Student: How does a small helical binder grip a surface that mixes greasy side chains with charges and exposed backbone groups? That is the problem at this site on a HIT family protein from Shewanella.

The target sequence is: MSQATLVKFDYPNSLVKSYQYWHVLLRPAQPTLGSLILICKENVEQYSAISAGAAAEQMQVVADIERVLKERFNYSKINYLMLMMIDPAVHFHVIPRYESGVNFNDFEYLDNQWPTPPSLQDELQLSESVRAQLLQLLRDDFGA

The starting 66-residue minibinder is: NPPSKNSHWFKEAAKMSDEDAAEEFRIAANIAKERGEPDDLAELIAQAKKQFPKKDFKKLKKEMLA

The predicted pose of the binder on its target:
Amino acid sequence: MSQATLVKFDYPNSLVKSYQYWHVLLRPAQPTLGSLILICKENVEQYSAISAGAAAEQMQVVADIERVLKERFNYSKINYLMLMMIDPAVHFHVIPRYESGVNFNDFEYLDNQWPTPPSLQDELQLSESVRAQLLQLLRDDFGA
Amino acid sequence: NPPSKNSHWFKEAAKMSDEDAAEEFRIAANIAKERGEPDDLAELIAQAKKQFPKKDFKKLKKEMLA
Repeated sequence: MSQATLVKFDYPNSLVKSYQYWHVLLRPAQPTLGSLILICKENVEQYSAISAGAAAEQMQVVADIERVLKERFNYSKINYLMLMMIDPAVHFHVIPRYESGVNFNDFEYLDNQWPTPPSLQDELQLSESVRAQLLQLLRDDFGA
Repeated sequence: NPPSKNSHWFKEAAKMSDEDAAEEFRIAANIAKERGEPDDLAELIAQAKKQFPKKDFKKLKKEMLA
């Protein structure tokens, strides 16, 4: 496993749910509310090199992500970005998209890039308390 | 009695096979060392002691502290 990629995304603190071949992490910087990292646990640096088990499980994990984020935040679209430019582990940025924004803990959060591609350089200004509440909520939802 | 910040990770690690869990404990320990977080490392070692048989824990602890 590329430890540098996990460190960048604040593992283990950011862990939402661990599967056999994948971790779902809360993305530390939130371009949109509910942004996640889907990272393969295998020590490979090419997408085609993941095991057949990892490939099969990936769709189950993606289905869970889509169910949880849709039920909780009612996103308009969801984007999966596999870039791996600097971070060599096989991973996706999972970015829910909001045409009309989303409310969380009495605040409205906008997707200012809608309908254009997301910017990973932009982030919402979440207090530590709000970030902790978001993380706990997602942990509960994924465990349901 | 508030839960540790690591309690969720421990619950997730407890669901893994012994081989997979051991690898995740090694990774988490390396990250705690890299970040200079000795309290997190100590908590990881304490949890590994509870989760793994004594023989396996002895070997794993050596690796986590390395």

Tutor: It has to cover the nonpolar parts while giving polar groups partners to replace their water. All structures and binding outcomes here are computed, not measured. The binder's first helix lies against target Tyr11, Pro12 and the strand around Val16, while its second reaches target Gln3, Val7, Asp10 and His23. Each mutant alters the incumbent, the best binder so far.

Student: Do His8Asp, Glu24Met, Ile27Asn and Arg35Thr make this a better binder?

Tutor: No, a far worse one is predicted, with no reliable pose. In the first helix, His8 hydrogen-bonds to the target's Val16 backbone. In the second, Glu24 bonds to target Tyr11 and His23, Ile27 touches target Met1, and Arg35 forms a salt bridge with target Asp10. Blame cannot be divided among them.

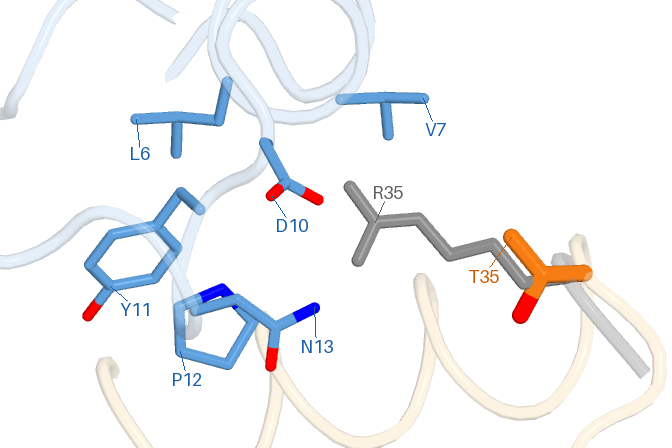
Arg35Thr overlaid on the earlier pose near target Asp10 and Tyr11, with the old side chain gray, the new orange and target residues blue. Here and below, any dashes link polar atoms that lie close in one sampled model; the text goes by what most predictions agree on, which may be fewer bonds.

Student: Does Asn6Leu bring about stronger binding than the incumbent's?

Tutor: Yes, stronger binding is predicted. In the first helix, asparagine only grazes target Asn13, whereas leucine rests against target Pro12. Covering that nonpolar ring plausibly explains the gain. This mutant becomes the incumbent.

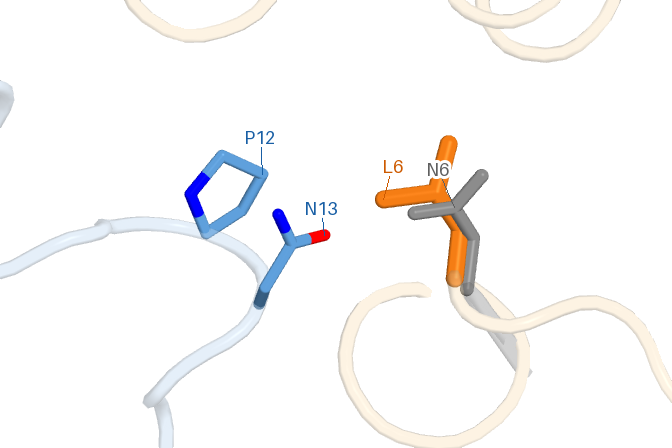
Asn6Leu beside target Pro12 and Asn13.

Student: Would Trp9Phe, Asp20Gln, Arg26Lys and Asn30Gln make the binder better?

Tutor: Probably, yes, by prediction. In the first helix, Phe9 still sits against target Tyr11 and Pro12, but loses tryptophan's hydrogen bond to the former and its contact with target Leu15, which binder His8 now touches. In the second helix, the longer glutamines add hydrogen bonds: position 20 to the backbone of the target's own Gln20, and position 30 to target Gln3. Position 26 stays clear of the target. No mutation earns individual credit, and all four join the incumbent.

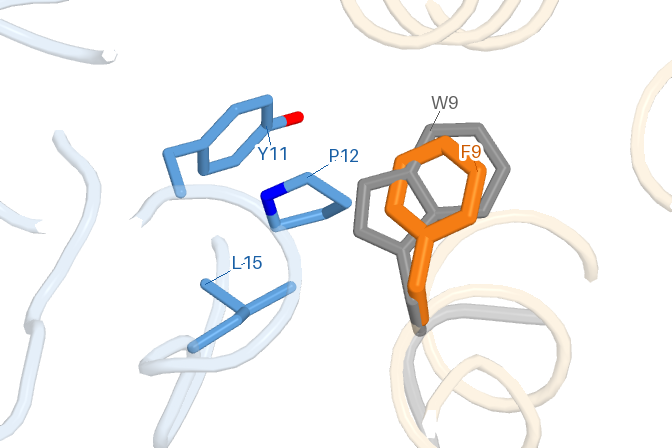
Trp9Phe beside target Tyr11, Pro12 and Leu15.

Student: Is Ile27Thr likely to make the binder stickier toward the target?

Tutor: No, it is predicted to be far less sticky, with no dependable pose. Ile27, in the second helix, only brushes target Gln3, Leu6 and Tyr11, so direct contacts hardly explain this. Its nonpolar bulk may support the surrounding packing.

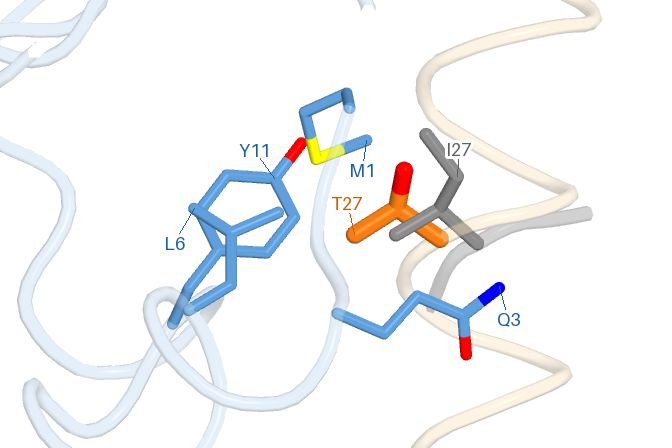
Ile27Thr overlaid on the earlier pose near target Gln3, Leu6 and Tyr11.

Student: Do Lys5Arg, Leu6Lys, Glu12Asp and Gln30Lys improve the binder?

Tutor: No, the model rates it far worse and cannot place it confidently. Lys5, in the opening loop, leans on target Asn13. Glu12, in the first helix, lies along target Leu15 and Lys17 and bonds to the target's Ser18 backbone, which shorter aspartate might not reach. Lysines also replace the partners of target Pro12 and Gln3.

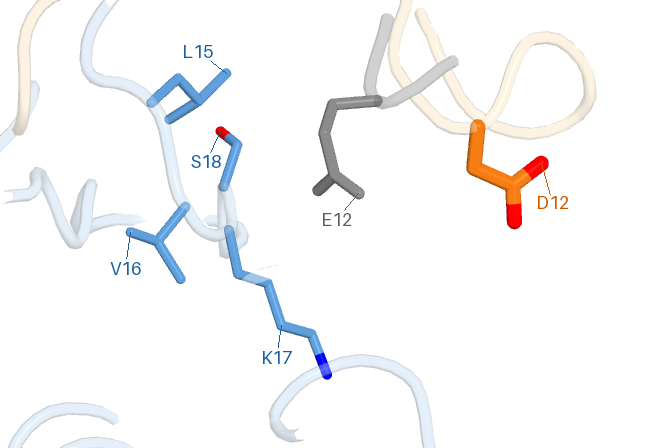
Glu12Asp overlaid on the earlier pose near target Leu15, Lys17 and Ser18.

Student: Do Lys5Thr, Gln20Trp, Ala28Phe and Ile31Trp strengthen binding?

Tutor: No, predicted binding weakens sharply, leaving no clear pose. In the second helix, Ala28 skims target Pro12 and Ile31 meets target Val7. Large rings may crowd that space, though the changes at binder positions 5 and 20 could also matter.

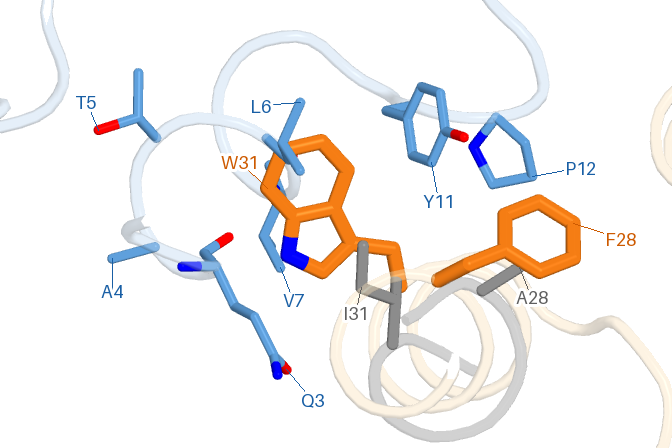
Ile31Trp and Ala28Phe overlaid on the earlier pose near target Val7, Tyr11 and Pro12.

Student: Would Leu6Phe, Phe9Leu, Glu12Thr and Glu24Met make it better?

Tutor: Probably not; the prediction looks far worse, with the placement uncertain. Both binder residues covering target Pro12 change shape, and two hydrogen-bonding carboxylates disappear, so several causes are possible.

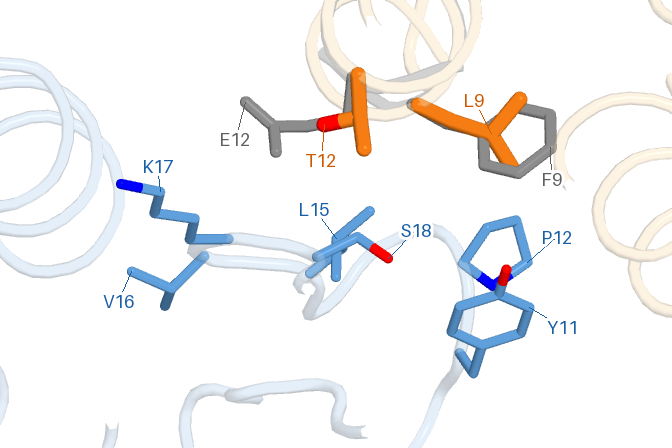
Glu12Thr and Phe9Leu overlaid on the earlier pose near target Tyr11, Pro12 and Ser18.

Student: Are Leu6Val, Glu12Asp, Ala28His and Gln30Lys likely to make it stickier?

Tutor: No, it is expected to be much less sticky, and no credible complex emerges. Valine and aspartate shorten the reach toward target Pro12 and Ser18, histidine adds bulk near the proline, and lysine replaces target Gln3's amide partner. Any could contribute.

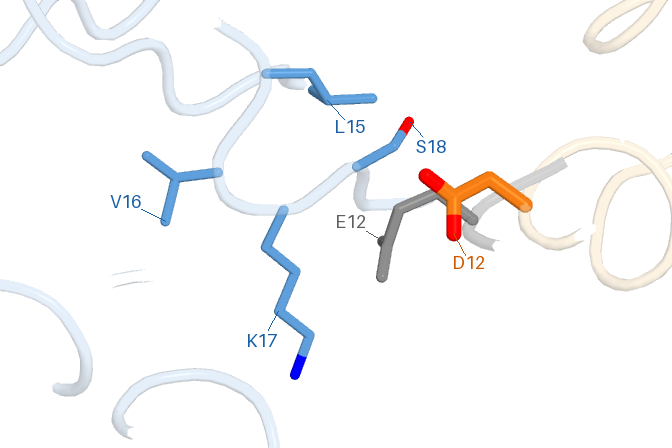
Glu12Asp overlaid on the earlier pose near target Leu15, Lys17 and Ser18.

Student: Do Lys5Leu, Glu12Ser, Gln20Tyr and Glu24Val make a better binder?

Tutor: No, a far worse one in the model, without a settled pose. All four original side chains touch the target, and three make hydrogen bonds. Serine may be too short to substitute, and valine has no polar group.

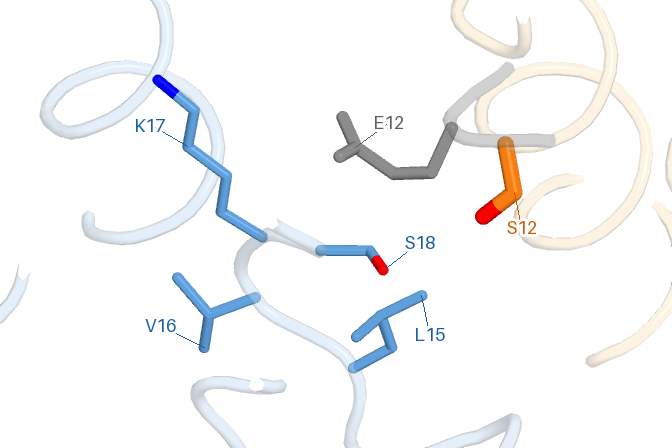
Glu12Ser overlaid on the earlier pose near target Lys17 and Ser18.

Student: Does Gln20Arg bring about stronger binding?

Tutor: No, predicted binding weakens. Glutamine's hydrogen bond to the target's Gln20 backbone goes, and arginine lies against target Lys41, putting two positive charges together. The lost bond and repulsion probably outweigh a new contact between binder Ile31 and target Tyr11.

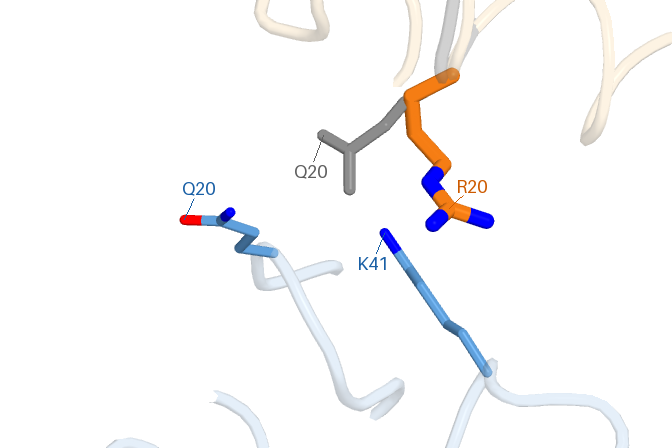
Gln20Arg beside target Gln20 and Lys41.

Student: Would Glu34Ile make the binder better?

Tutor: Probably not; the prediction looks about unchanged. Either side chain at this second-helix position only grazes target Gln3 and Val7. Binder Ile31 gains contact with target Leu6, while binder Gln20 loses some packing and binder Gln30 its hydrogen bond. The incumbent keeps Glu34.

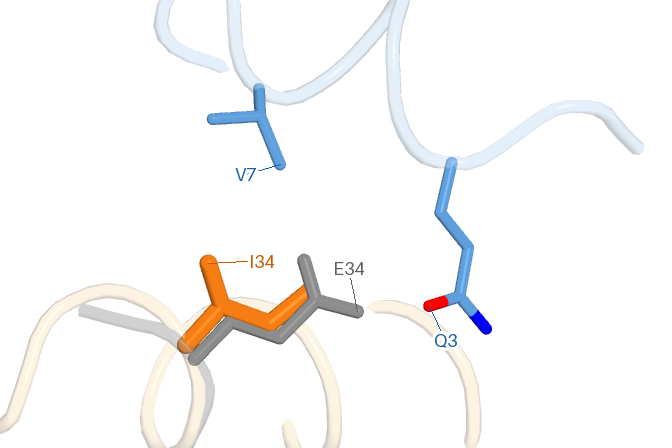
Glu34Ile beside target Gln3 and Val7.

Student: Is Glu24Lys likely to make it stickier?

Tutor: No, the model makes it far less sticky and finds no trustworthy pose. Glutamate can accept hydrogen bonds from target Tyr11 and His23. Lysine's ammonium cannot, and it brings positive charge toward target Lys41.

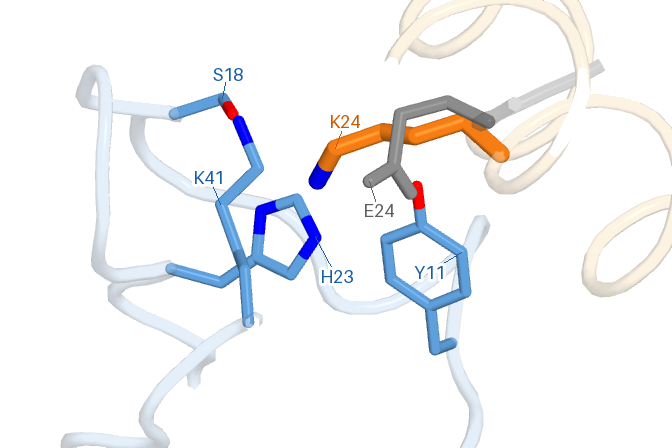
Glu24Lys overlaid on the earlier pose near target Tyr11, His23 and Lys41.

Student: Do Phe9Trp, Glu12Asp, Ile27Ser and Glu34Asp make this a better binder?

Tutor: No, a much worse one is predicted, with no firm pose. The starting binder accommodates Trp9, so suspicion falls more on the three shortened side chains, especially as Ile27Thr alone is so costly.

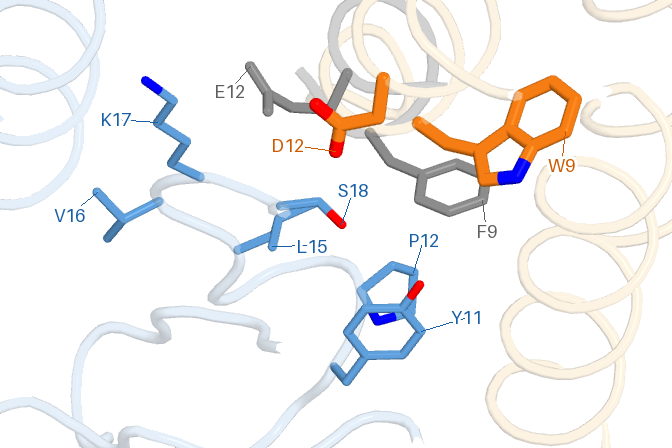
Glu12Asp and Phe9Trp overlaid on the earlier pose near target Tyr11, Pro12 and Ser18.

Student: Do Phe9Val, Gln20Leu, Ala28Trp and Glu34Thr give stronger binding?

Tutor: No, computed binding falls steeply and the pose is unresolved. Valine offers target Tyr11 and Pro12 less surface, leucine cannot make glutamine's hydrogen bond, and tryptophan may crowd the proline. Their effects cannot be separated from threonine's.

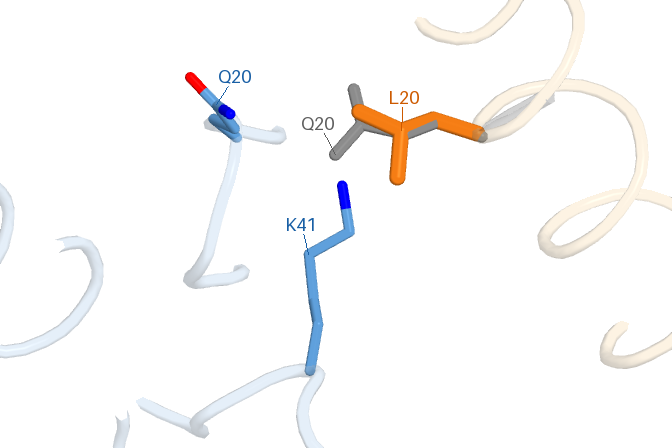
Gln20Leu overlaid on the earlier pose near target Gln20 and Lys41.

Student: Would His8Phe, Gln20Glu, Asp56Ser and Phe57Tyr improve it?

Tutor: Probably not; the prediction looks worse. Phe8 lies against target Leu15, Val16 and Arg139 but lacks histidine's backbone hydrogen bond. Binder Glu20 scarcely reaches target Gln20, and binder Glu12 loses contact with target Lys17. Positions 56 and 57, in the fourth helix, stay off the interface. The two lost hydrogen bonds are plausible causes.

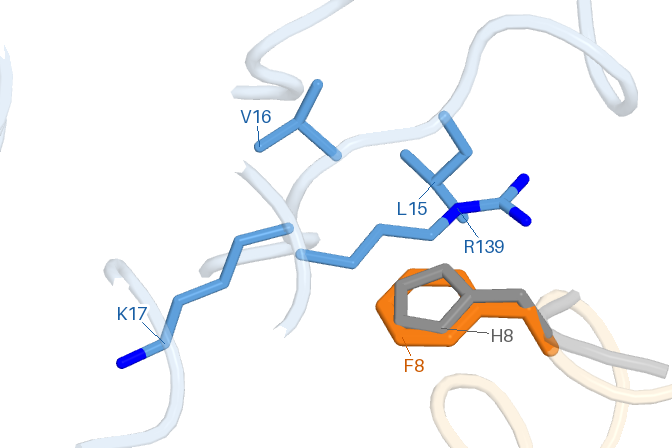
His8Phe beside target Leu15, Val16 and Arg139.

Student: Is Glu34Asp likely to make it stickier?

Tutor: No, it is predicted to be far less sticky, with no convincing pose. Glu34's faint contacts don't explain this. Since isoleucine is tolerated, aspartate's poor helix-forming tendency is one possibility.

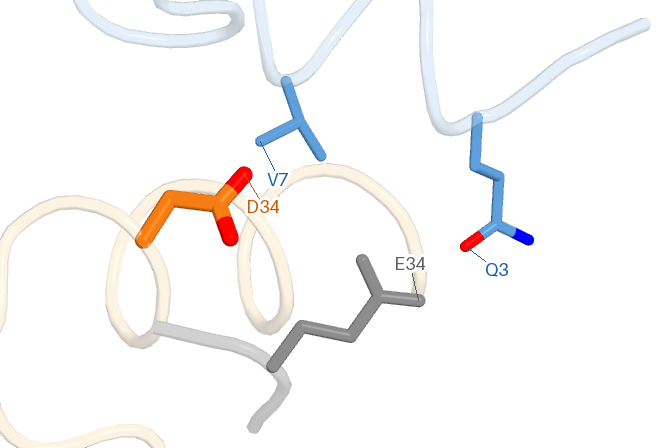
Glu34Asp overlaid on the earlier pose near target Gln3 and Val7.

Student: Do Lys5Tyr, His8Lys, Glu24Tyr and Glu34Met make a better binder?

Tutor: No, a far worse one by prediction, and its position is uncertain. Lys8 would put positive charge near target Arg139, and Tyr24 removes the carboxylate serving target Tyr11 and His23. The other two mutations cannot be cleared.

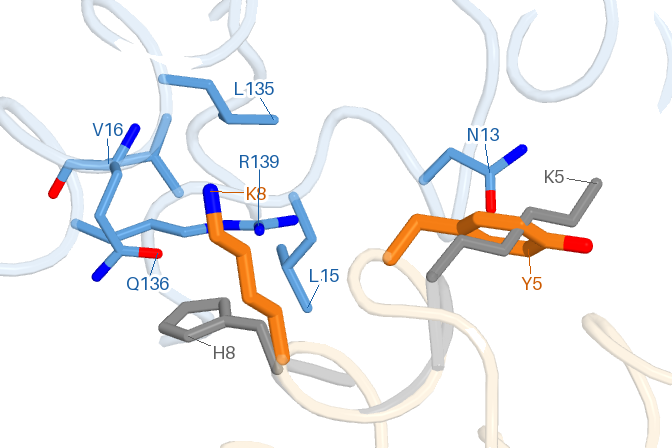
His8Lys and Lys5Tyr overlaid on the earlier pose near target Asn13, Val16 and Arg139.

Student: Does Arg35Glu bring about stronger binding?

Tutor: No, modelled binding weakens greatly, with no reliable complex. Arginine pairs with target Asp10 and donates hydrogen bonds to the backbone of target Val7 and Tyr11. Glutamate cannot donate these and would probably repel the aspartate.

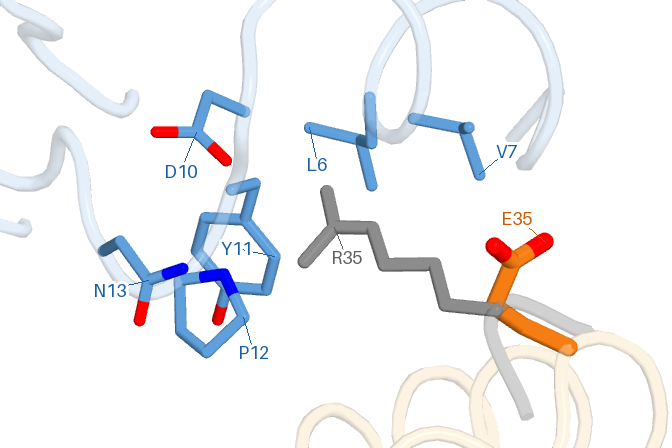
Arg35Glu overlaid on the earlier pose near target Val7, Asp10 and Tyr11.

Student: Would Glu24Gln make the binder better?

Tutor: Probably not; the prediction looks far worse, with no well-defined pose. Glutamine keeps the length but loses the charge and one acceptor oxygen, suggesting that target Tyr11 and His23 need the carboxylate itself.

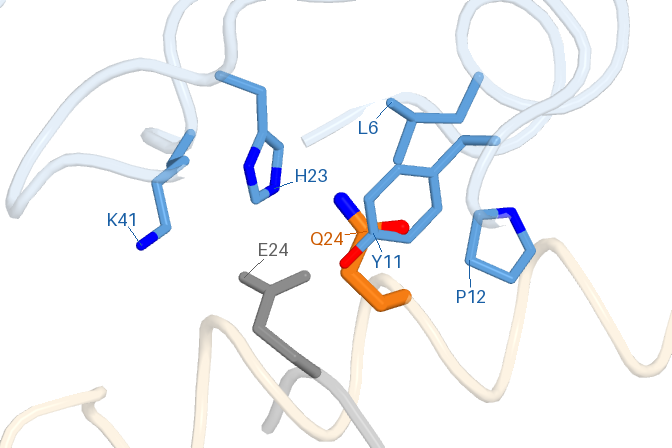
Glu24Gln overlaid on the earlier pose near target Tyr11, His23 and Lys41.

Student: Which design is best overall?

Tutor: The one carrying Asn6Leu, Trp9Phe, Asp20Gln, Arg26Lys and Asn30Gln. It is predicted to bind better than the start, with a confidently modelled interface.

Its sequence is: NPPSKLSHFFKEAAKMSDEQAAEEFKIAAQIAKERGEPDDLAELIAQAKKQFPKKDFKKLKKEMLA

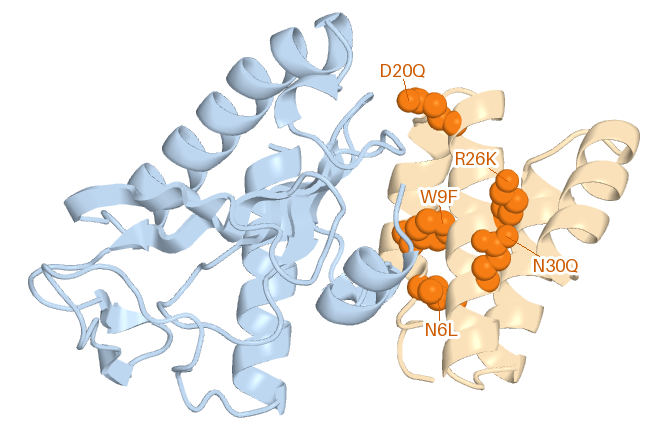
The whole final complex, with the target pale blue, the binder pale orange and side chains that differ from the start as orange spheres.

Student: What does this target want from a binder?

Tutor: The predictions favor a nonpolar patch surrounded by well-matched polar groups. Single mutations support leucine at binder position 6 over target Pro12, a carboxylate at 24 for target Tyr11 and His23, arginine at 35 for target Asp10 and nearby backbone, isoleucine at 27, and glutamine over arginine at 20.

Less directly, they favor an aromatic ring at binder position 9, Ile31 against target Val7, and hydrogen bonds from binder His8, Glu12 and Gln30. They disfavor positive charge near target Lys41, negative charge facing target Asp10, and aspartate at binder position 34. Shortening binder Glu12 or enlarging binder Ala28 also looks risky, though those changes appear only in combination with others.